The site on this target, an anti-anti-sigma factor from Kineococcus, posed a problem of mixed chemistry. Its helices displayed valine, leucine and phenylalanine side chains, while nearby loops carried acidic and basic groups. A binder had to cover the nonpolar surface without stranding those charges away from water. Nothing was tested at the bench: all structures and effects on binding were model predictions.

Target sequence: MTTTTMSTEIPGPALRVRVLSTPSRRTVLLDGEFEAGSADLVRTTVGHLLHPGREVVLDLGHVTFCDVPACNALFACAHDARDVGARLELVHVGDFHRRVFALVGLDAVLPVDGHRRGVCAAGSLEAAG

Starting design, a 94-residue minibinder: GPADVEIRVEIEGNDVVVRARPAGSDRYDFEIRLNAKRRLSELFADGEVDQLRRWAERSVDKWLRRIPGASEEQKERARERFREELDRLLERLR

Predicted complex (target, then binder):
């Protein structure tokens, strides 16, 4: 039997998103493939958690693939965090994706595993104080 | 036709930017921006360059599948053009 998609039902996302709260932060856990189909979900989830003086941690430890649209979504999240004065960082990024993020410049706009590339980024440069 | 893909490679300061859009679109909605001062050897071992190429090609494939009405022939032309531009870009960053 050949299966053909004949409905307008939207397939479920390839990425699962969970939010964990501790006294000190909000952690957004991503599990699966982070790609164009989940970009809006991730940006919206992060956006709802952004607040002045709050730290939001986006945990990529279970992300198996993060493509170009996903990188663009992360840039957008960084911009959103800057706009409201919130702190956003990425953690548990796999070695390959960390190098991709460095190549595309994402590490210049938000910390990746505690490091942010830039001249005046807070906490990363001695001259910035 | 309207399902064709336009790909442009532009230099913006220290960045090389590969942009793509469906023909007829008024904006580019797929963009790879790479810092031209970066050396691939600082970021990727020799075997990882093939992984980077596959990553970029998979990203384009996923994006192409979302273009309404694009034929498989149109997608294949876009993949080949993208592959050519990616090869030039990666050589530039060596």

The binder met the site with its third strand, the following loop and its first helix, where Trp55 lay against target Val68, Phe96, Val100 and their neighbours. Each candidate carried mutations in the binder and was compared with the template, the best design up to that point.

## Candidate 1

Aspartate 15 to phenylalanine was paired with arginine 58 to asparagine. Asp15 had no lasting target contact, while Arg58 formed a salt bridge with target Glu33 and leaned on Phe65. Predicted affinity was higher, and both mutations entered the template. Phe15 reached target Gly105, whereas Asn58 gave up the salt bridge and only grazed Phe65. New nonpolar contact may have outweighed an exposed ion pair, though neither mutation was tried alone.

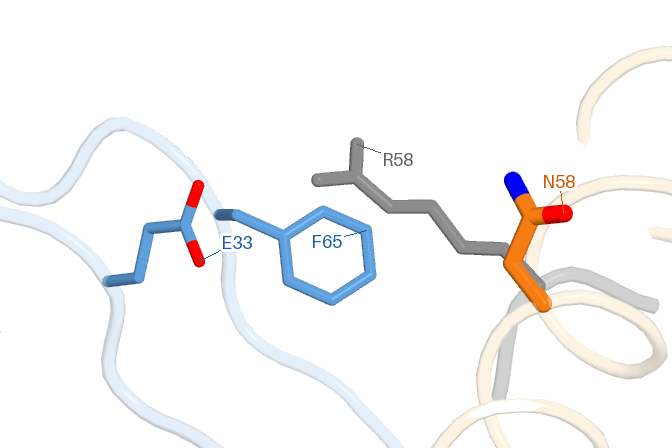
Arginine 58 to asparagine beside target Glu33 and Phe65, with the old side chain gray, the new one orange and target residues blue. Throughout, dashed lines are the polar contacts of just the one model drawn; some don't hold up in repeat predictions, and the text doesn't count them.

## Candidate 2

Phenylalanine 15 to tyrosine altered the ring lying against target Gly105. Predicted binding was essentially unchanged, and the template stayed. Tyr15 made the same contact, so the added hydroxyl apparently neither helped nor interfered.

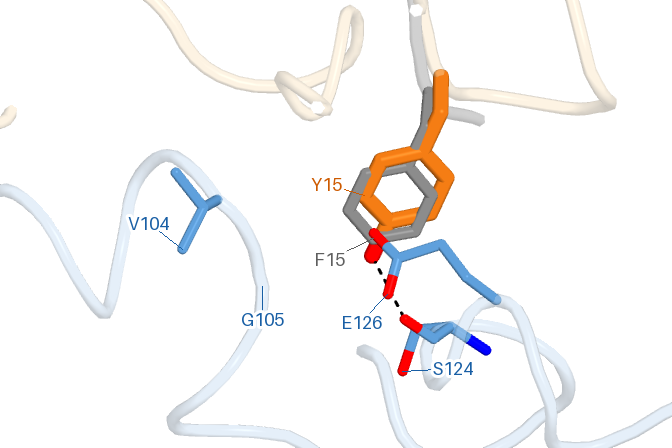
Phenylalanine 15 to tyrosine, with target Val104, Gly105, Ser124 and Glu126.

## Candidate 3

The mutations were arginine 33 to lysine, leucine 34 to methionine, leucine 43 to proline and glutamate 48 to aspartate. Both leucines touched target Leu103; Leu43 also met Ala102 and hydrogen-bonded through its backbone to Arg99. Arg33 skimmed target Leu103 and Val104, and Glu48 skimmed Phe96 and Arg99.

The candidate was predicted to bind far worse and was discarded. It could not be placed reliably on the target. Proline restricts the backbone and might have distorted the binding loop, but the cause was not isolated.

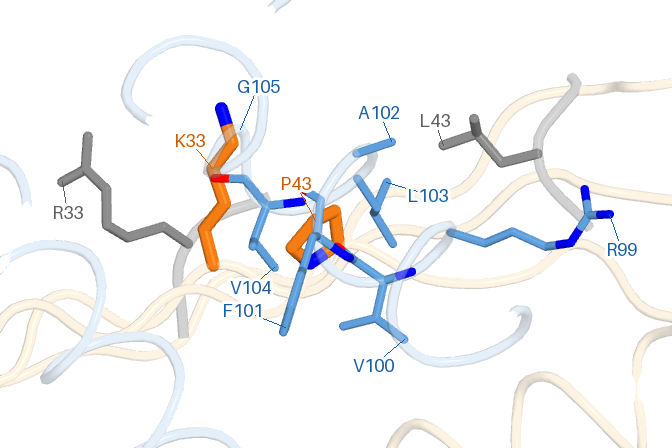
Leucine 43 to proline and arginine 33 to lysine, overlaid on the template's binding position, with target residues Arg99 through Gly105.

## Candidate 4

Arginine 33 to tyrosine came with serine 59 to asparagine. Arg33 brushed target Leu103 and Val104, while Ser59 sat against Asp67 and Val68 and hydrogen-bonded to the Val68 backbone. The modelled interface deteriorated, so neither was kept.

Asn59 retained that bond, and Tyr33 lightly touched target Val68 and Asn72. Binder Ala36 and Lys37 gained contacts around target Leu103, but binder Phe15, Phe30 and Glu31 lost theirs with Gly105, Val68 and Asn72, respectively. The third strand appeared to have shifted.

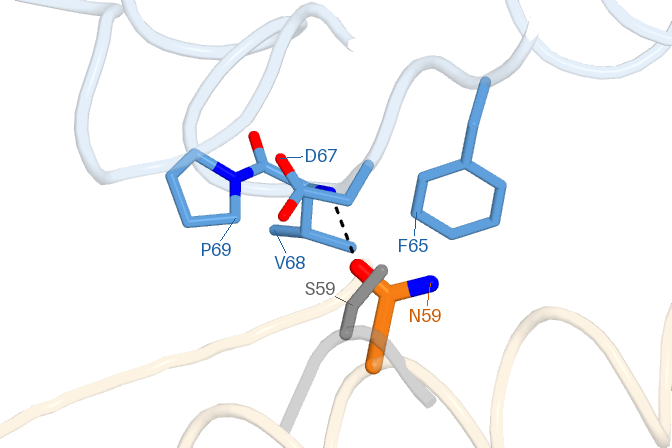
Serine 59 to asparagine, with target Phe65, Asp67, Val68 and Pro69.

## Candidate 5

This candidate combined arginine 27 to glutamate, phenylalanine 30 to tyrosine, arginine 38 to proline and serine 41 to alanine. Phe30 covered target Val68 and Pro69, Arg38 lay against the like-charged target Arg117, and the other two had no steady contact. The set was predicted to weaken binding and was dropped.

Tyr30 held only Val68, the other new residues made no lasting contact, and binder Phe15 left target Gly105. Lost packing may have cost more than relieving the charge repulsion gained.

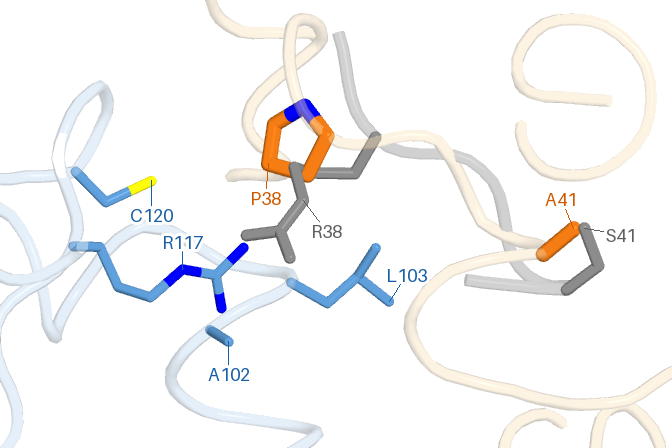
Arginine 38 to proline and serine 41 to alanine, with target Ala102, Leu103, Arg117 and Cys120.

## Candidate 6

Asparagine 14 to leucine, phenylalanine 30 to tryptophan, isoleucine 32 to methionine and phenylalanine 44 to alanine were made together. Asn14 was clear of the target. Phe30 and Ile32 shared target Val68, Phe30 also met Pro69, and Phe44 spanned Phe96, Arg99, Val100 and Leu103. Predicted affinity was much lower, and the template stood.

The binder shifted on the target. Met32 reached Val68 and Pro69, but Leu14, Trp30 and Ala44 made no steady contact. Losing both aromatic contacts was a likely cause, which new contacts from binder Lys37, Glu48 and Leu52 did not offset.

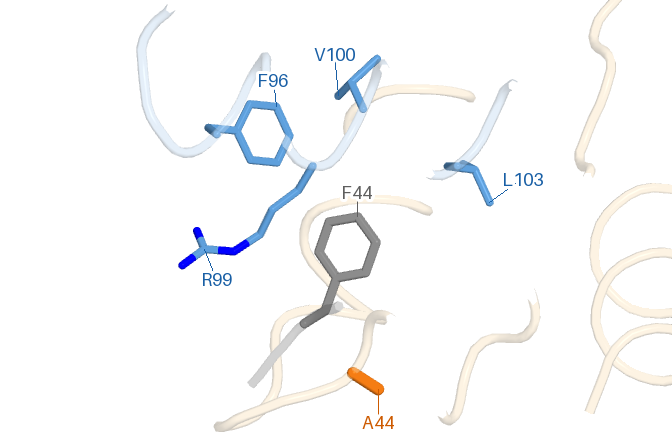
Phenylalanine 44 to alanine, with target Phe96, Arg99, Val100 and Leu103.

## Candidate 7

Arginine 66 to serine shortened a side chain resting on target Ala36. Predicted affinity held about level, and the mutation was not adopted. Ser66 no longer engaged the target, suggesting that this peripheral contact contributed little.

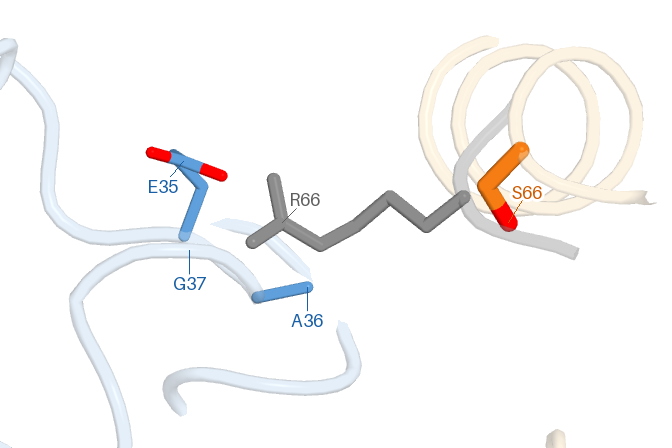
Arginine 66 to serine, with target Glu35, Ala36 and Gly37.

## Candidate 8

Phenylalanine 15 to leucine was joined by arginine 38 to glutamine. The old residues touched target Gly105 and Arg117, respectively. The modelled interface was about as good as before, and the template remained.

Leu15 only grazed target Val104, while Gln38 met Leu103 and hydrogen-bonded to Arg117. Replacing repulsion with a hydrogen bond may have balanced the lost ring contact, or neither mattered much.

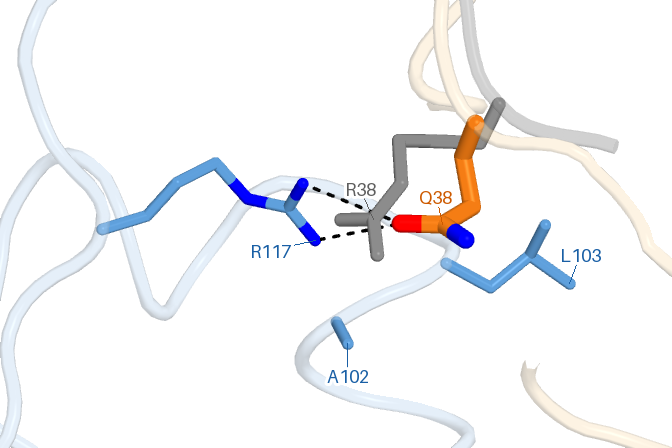
Arginine 38 to glutamine, with target Ala102, Leu103 and Arg117.

## Candidate 9

Asparagine 14 to glycine, arginine 33 to valine, leucine 43 to valine and glutamate 91 to aspartate were combined. Only Leu43 had firm contacts, touching target Ala102 and Leu103 and bonding through its backbone to Arg99; Arg33 brushed Leu103 and Val104. These mutations were predicted to impair binding severely and were set aside.

Val43 touched the same residues but lost the hydrogen bond, Val33 skimmed target Asn72 and Val104, and binder Phe15 left Gly105. Valine's branching near the backbone may have disturbed the loop at position 43, though the other mutations could have contributed.

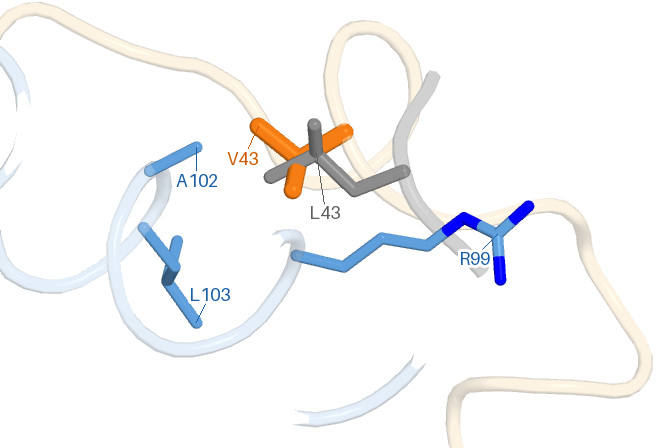
Leucine 43 to valine, with target Arg99, Ala102 and Leu103.

## Candidate 10

Glutamine 51 to leucine accompanied serine 59 to asparagine. Gln51 lay on target Phe96, and Ser59 adjoined Asp67 and Val68, bonding to the latter's backbone. The modelled interface deteriorated sharply, and the pair was rejected.

Both new residues kept those contacts, and binder Glu42 gained a salt bridge with target Arg117. However, binder Phe15, Phe30 and Glu31 lost the same contacts as in candidate 4. Asn59 was common to both, hinting that its extra bulk displaced the neighbouring strand from the target.

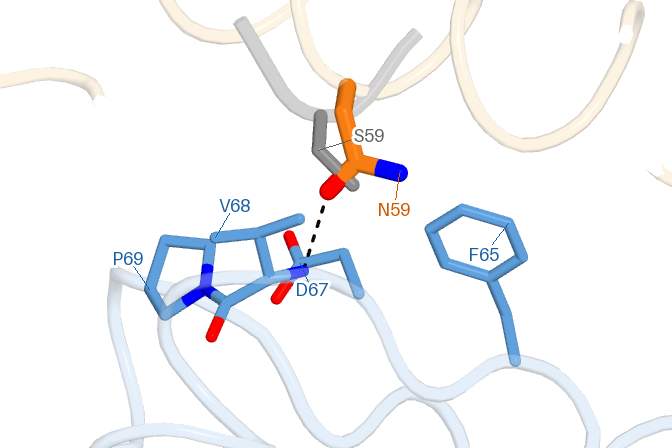
Serine 59 to asparagine, with target Phe65, Asp67, Val68 and Pro69.

## Candidate 11

The mutations were phenylalanine 30 to isoleucine, leucine 40 to arginine, leucine 52 to phenylalanine and serine 59 to aspartate. Phe30 covered target Val68 and Pro69, both leucines met Leu103, and Ser59 sat against Asp67 and Val68. Predicted affinity was far lower, and none was retained.

No dependable binding arrangement emerged. On the template's geometry, Asp59 would have faced the like-charged target Asp67, and Arg40 would have brought charge to Leu103. Either was a plausible cause, as was removing the Phe30 ring.

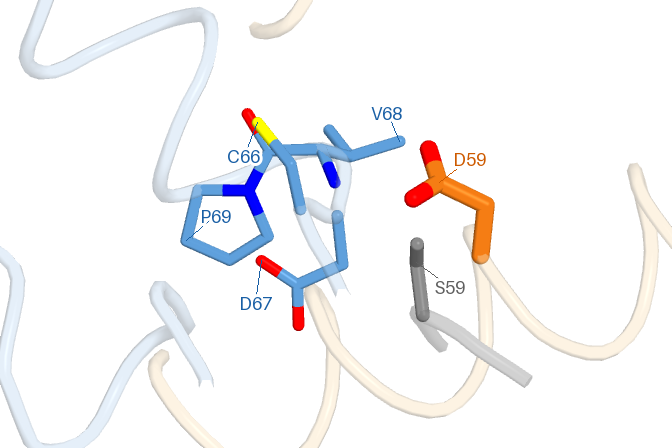
Serine 59 to aspartate, overlaid on the template's binding position, with target Cys66, Asp67, Val68 and Pro69.

## Candidate 12

Glutamine 51 to glutamate was made with glutamate 84 to arginine. Gln51 touched target Phe96, whereas Glu84 had no steady contact. Predicted binding scarcely moved, leaving the template in place. Glu51 still met Phe96, probably through its similar carbon chain. Arg84 stayed clear of the target, and binder Lys62 gained contact with target Glu35.

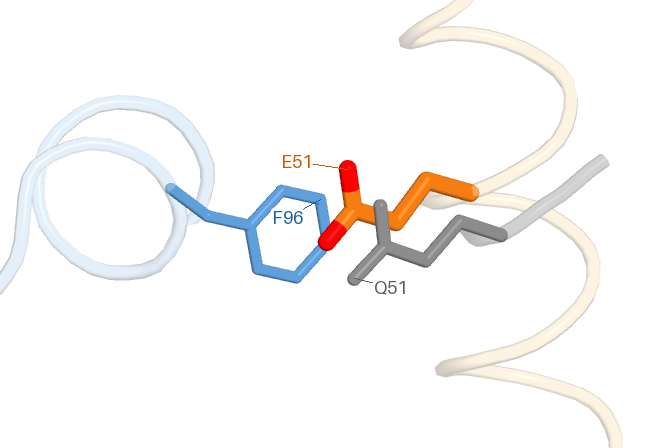
Glutamine 51 to glutamate, with target Phe96.

## Candidate 13

Glutamate 31 to valine changed a strand residue whose backbone hydrogen-bonded to target Asn72. The mutation was predicted to strengthen binding and joined the template. Val31 made the same bond, so the contacts did not explain the gain. Valine favors strand conformations and may have steadied this segment.

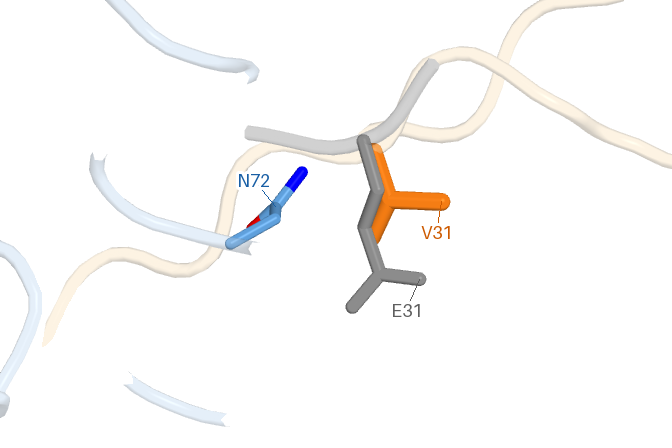
Glutamate 31 to valine, with target Asn72.

## Candidate 14

Aspartate 29 to proline, isoleucine 32 to leucine, arginine 33 to glutamine and leucine 52 to phenylalanine were introduced together. Asp29 had no lasting contact, Ile32 touched target Val68, Arg33 skimmed Asn72, Leu103 and Val104, and Leu52 met Leu103. The candidate was predicted to bind better and became the template.

Gln33 lay against target Phe75 and hydrogen-bonded to the Val104 backbone. Phe52 covered Val100 as well as Leu103, while binder Phe44 gave up Val100. Leu32 kept target Val68, and Pro29 grazed Asn72. The new hydrogen bond and fuller packing probably helped, but the credit could not be divided. Phe52 had also appeared in candidate 11, so it did not guarantee a gain.

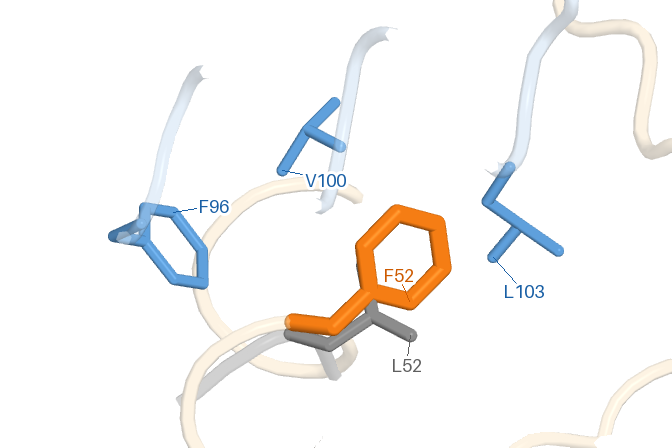
Leucine 52 to phenylalanine, with target Phe96, Val100 and Leu103.

## Candidate 15

Arginine 66 to tyrosine replaced the residue touching target Ala36. Predicted affinity was much the same, and the template kept arginine. Tyr66 lay along target Ala36 and Gly37 and hydrogen-bonded to Glu35 and the Gly37 backbone. At this edge, such bonds may only have replaced bonds to water.

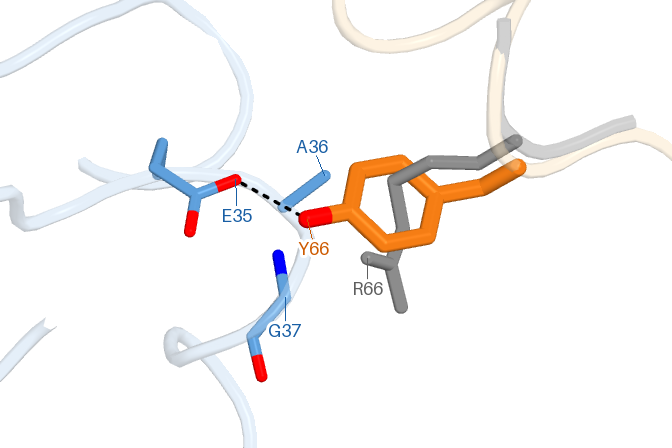
Arginine 66 to tyrosine, with target Glu35, Ala36 and Gly37.

## Candidate 16

Asparagine 35 to aspartate altered a residue that shared a backbone-to-backbone hydrogen bond with target Leu103. There was no clear change in predicted binding, and it was not carried forward. Asp35 preserved the bond and added a salt bridge with target Arg117, whose benefit may have been cancelled by the cost of shedding water.

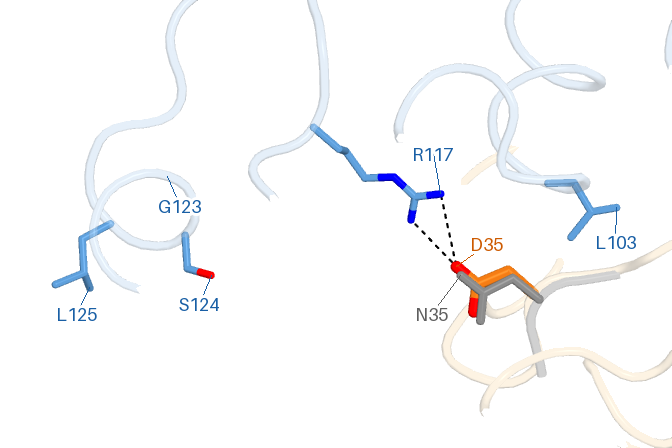
Asparagine 35 to aspartate, with target Leu103, Arg117, Gly123, Ser124 and Leu125.

## Candidate 17

Phenylalanine 30 to serine removed the ring covering target Val68 and Pro69. It was predicted to weaken binding greatly and was discarded. Ser30 made no steady contact, and binder Phe15, Val31 and Gln33 lost their holds on target Gly105, Asn72 and Phe75, respectively. This lone mutation suggested that the ring anchored the strand, beyond supplying local packing.

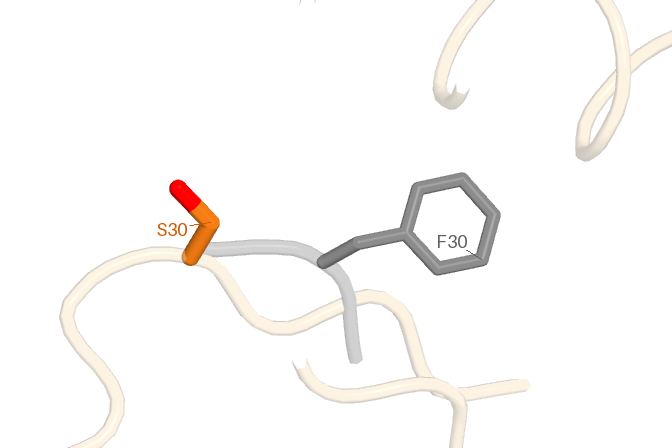
Phenylalanine 30 to serine, with the template overlaid on the candidate's binding position and no target residue near enough to draw.

## Candidate 18

Isoleucine 7 to valine was paired with arginine 66 to tyrosine. Ile7 had no steady contact, and Arg66 rested on target Ala36. The modelled interface neither improved nor deteriorated appreciably, so the template stayed. Val7 remained clear of the target, while Tyr66 again met Ala36 and Gly37 and bonded to Glu35, consistent with a tolerant edge position.

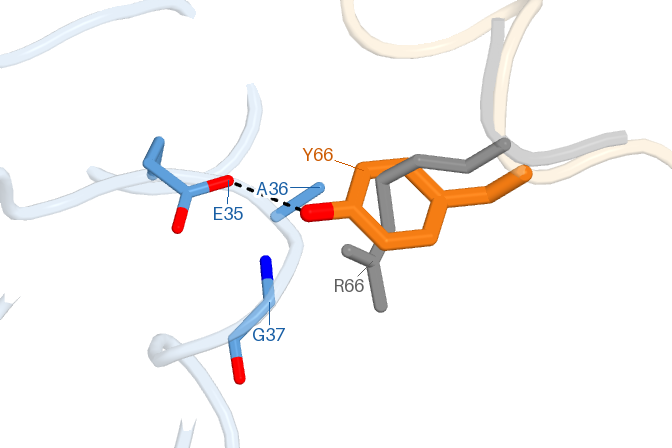
Arginine 66 to tyrosine, with target Glu35, Ala36 and Gly37.

## The resulting design

Candidate 14 was the best overall, predicted to bind far better than the starting design, with a confidently modelled interface. It carried Phe15 and Asn58 from candidate 1, Val31 from candidate 13, and its own Pro29, Leu32, Gln33 and Phe52.

Final sequence: GPADVEIRVEIEGNFVVVRARPAGSDRYPFVLQLNAKRRLSELFADGEVDQFRRWAENSVDKWLRRIPGASEEQKERARERFREELDRLLERLR

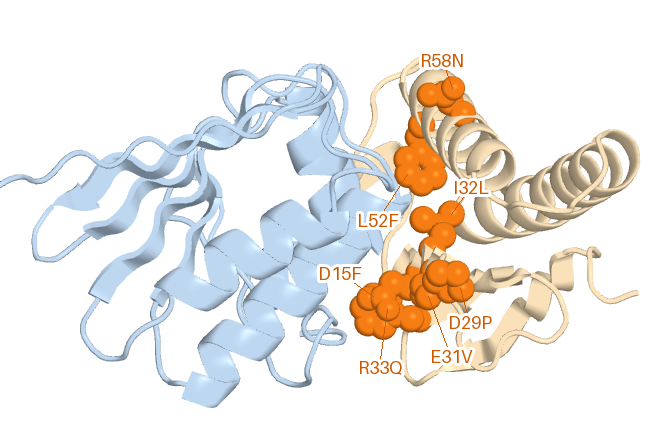
The whole final complex, with the target pale blue, the binder pale orange and side chains differing from the start as orange spheres.

## What the predictions favored

The predictions favored nonpolar cover for two target patches. At target Val68 and Pro69, binder Phe30 had the clearest support, with Leu32 alongside. Around target Phe96, Val100 and Leu103, the binder used Leu34, Leu40, Leu43, Phe44 and Phe52. Binder Trp55 bridged both patches, though it was never varied.

The favored polar contacts often involved backbone atoms: binder Val31 to target Asn72, Gln33 to Val104, Asn35 to Leu103, Leu43 to Arg99 and Ser59 to Val68. The predictions supported a strand-forming residue at binder position 31 and, less directly, a neutral amide at 33 and a small serine at 59.

They argued most clearly against shrinking binder Phe30 to serine. Removing Phe44, putting proline or valine at 43, enlarging Ser59 and charging positions 40 or 59 also looked unfavorable, although each came with other mutations. Extra polar bonds to target Glu35 or Arg117 brought no clear predicted gain.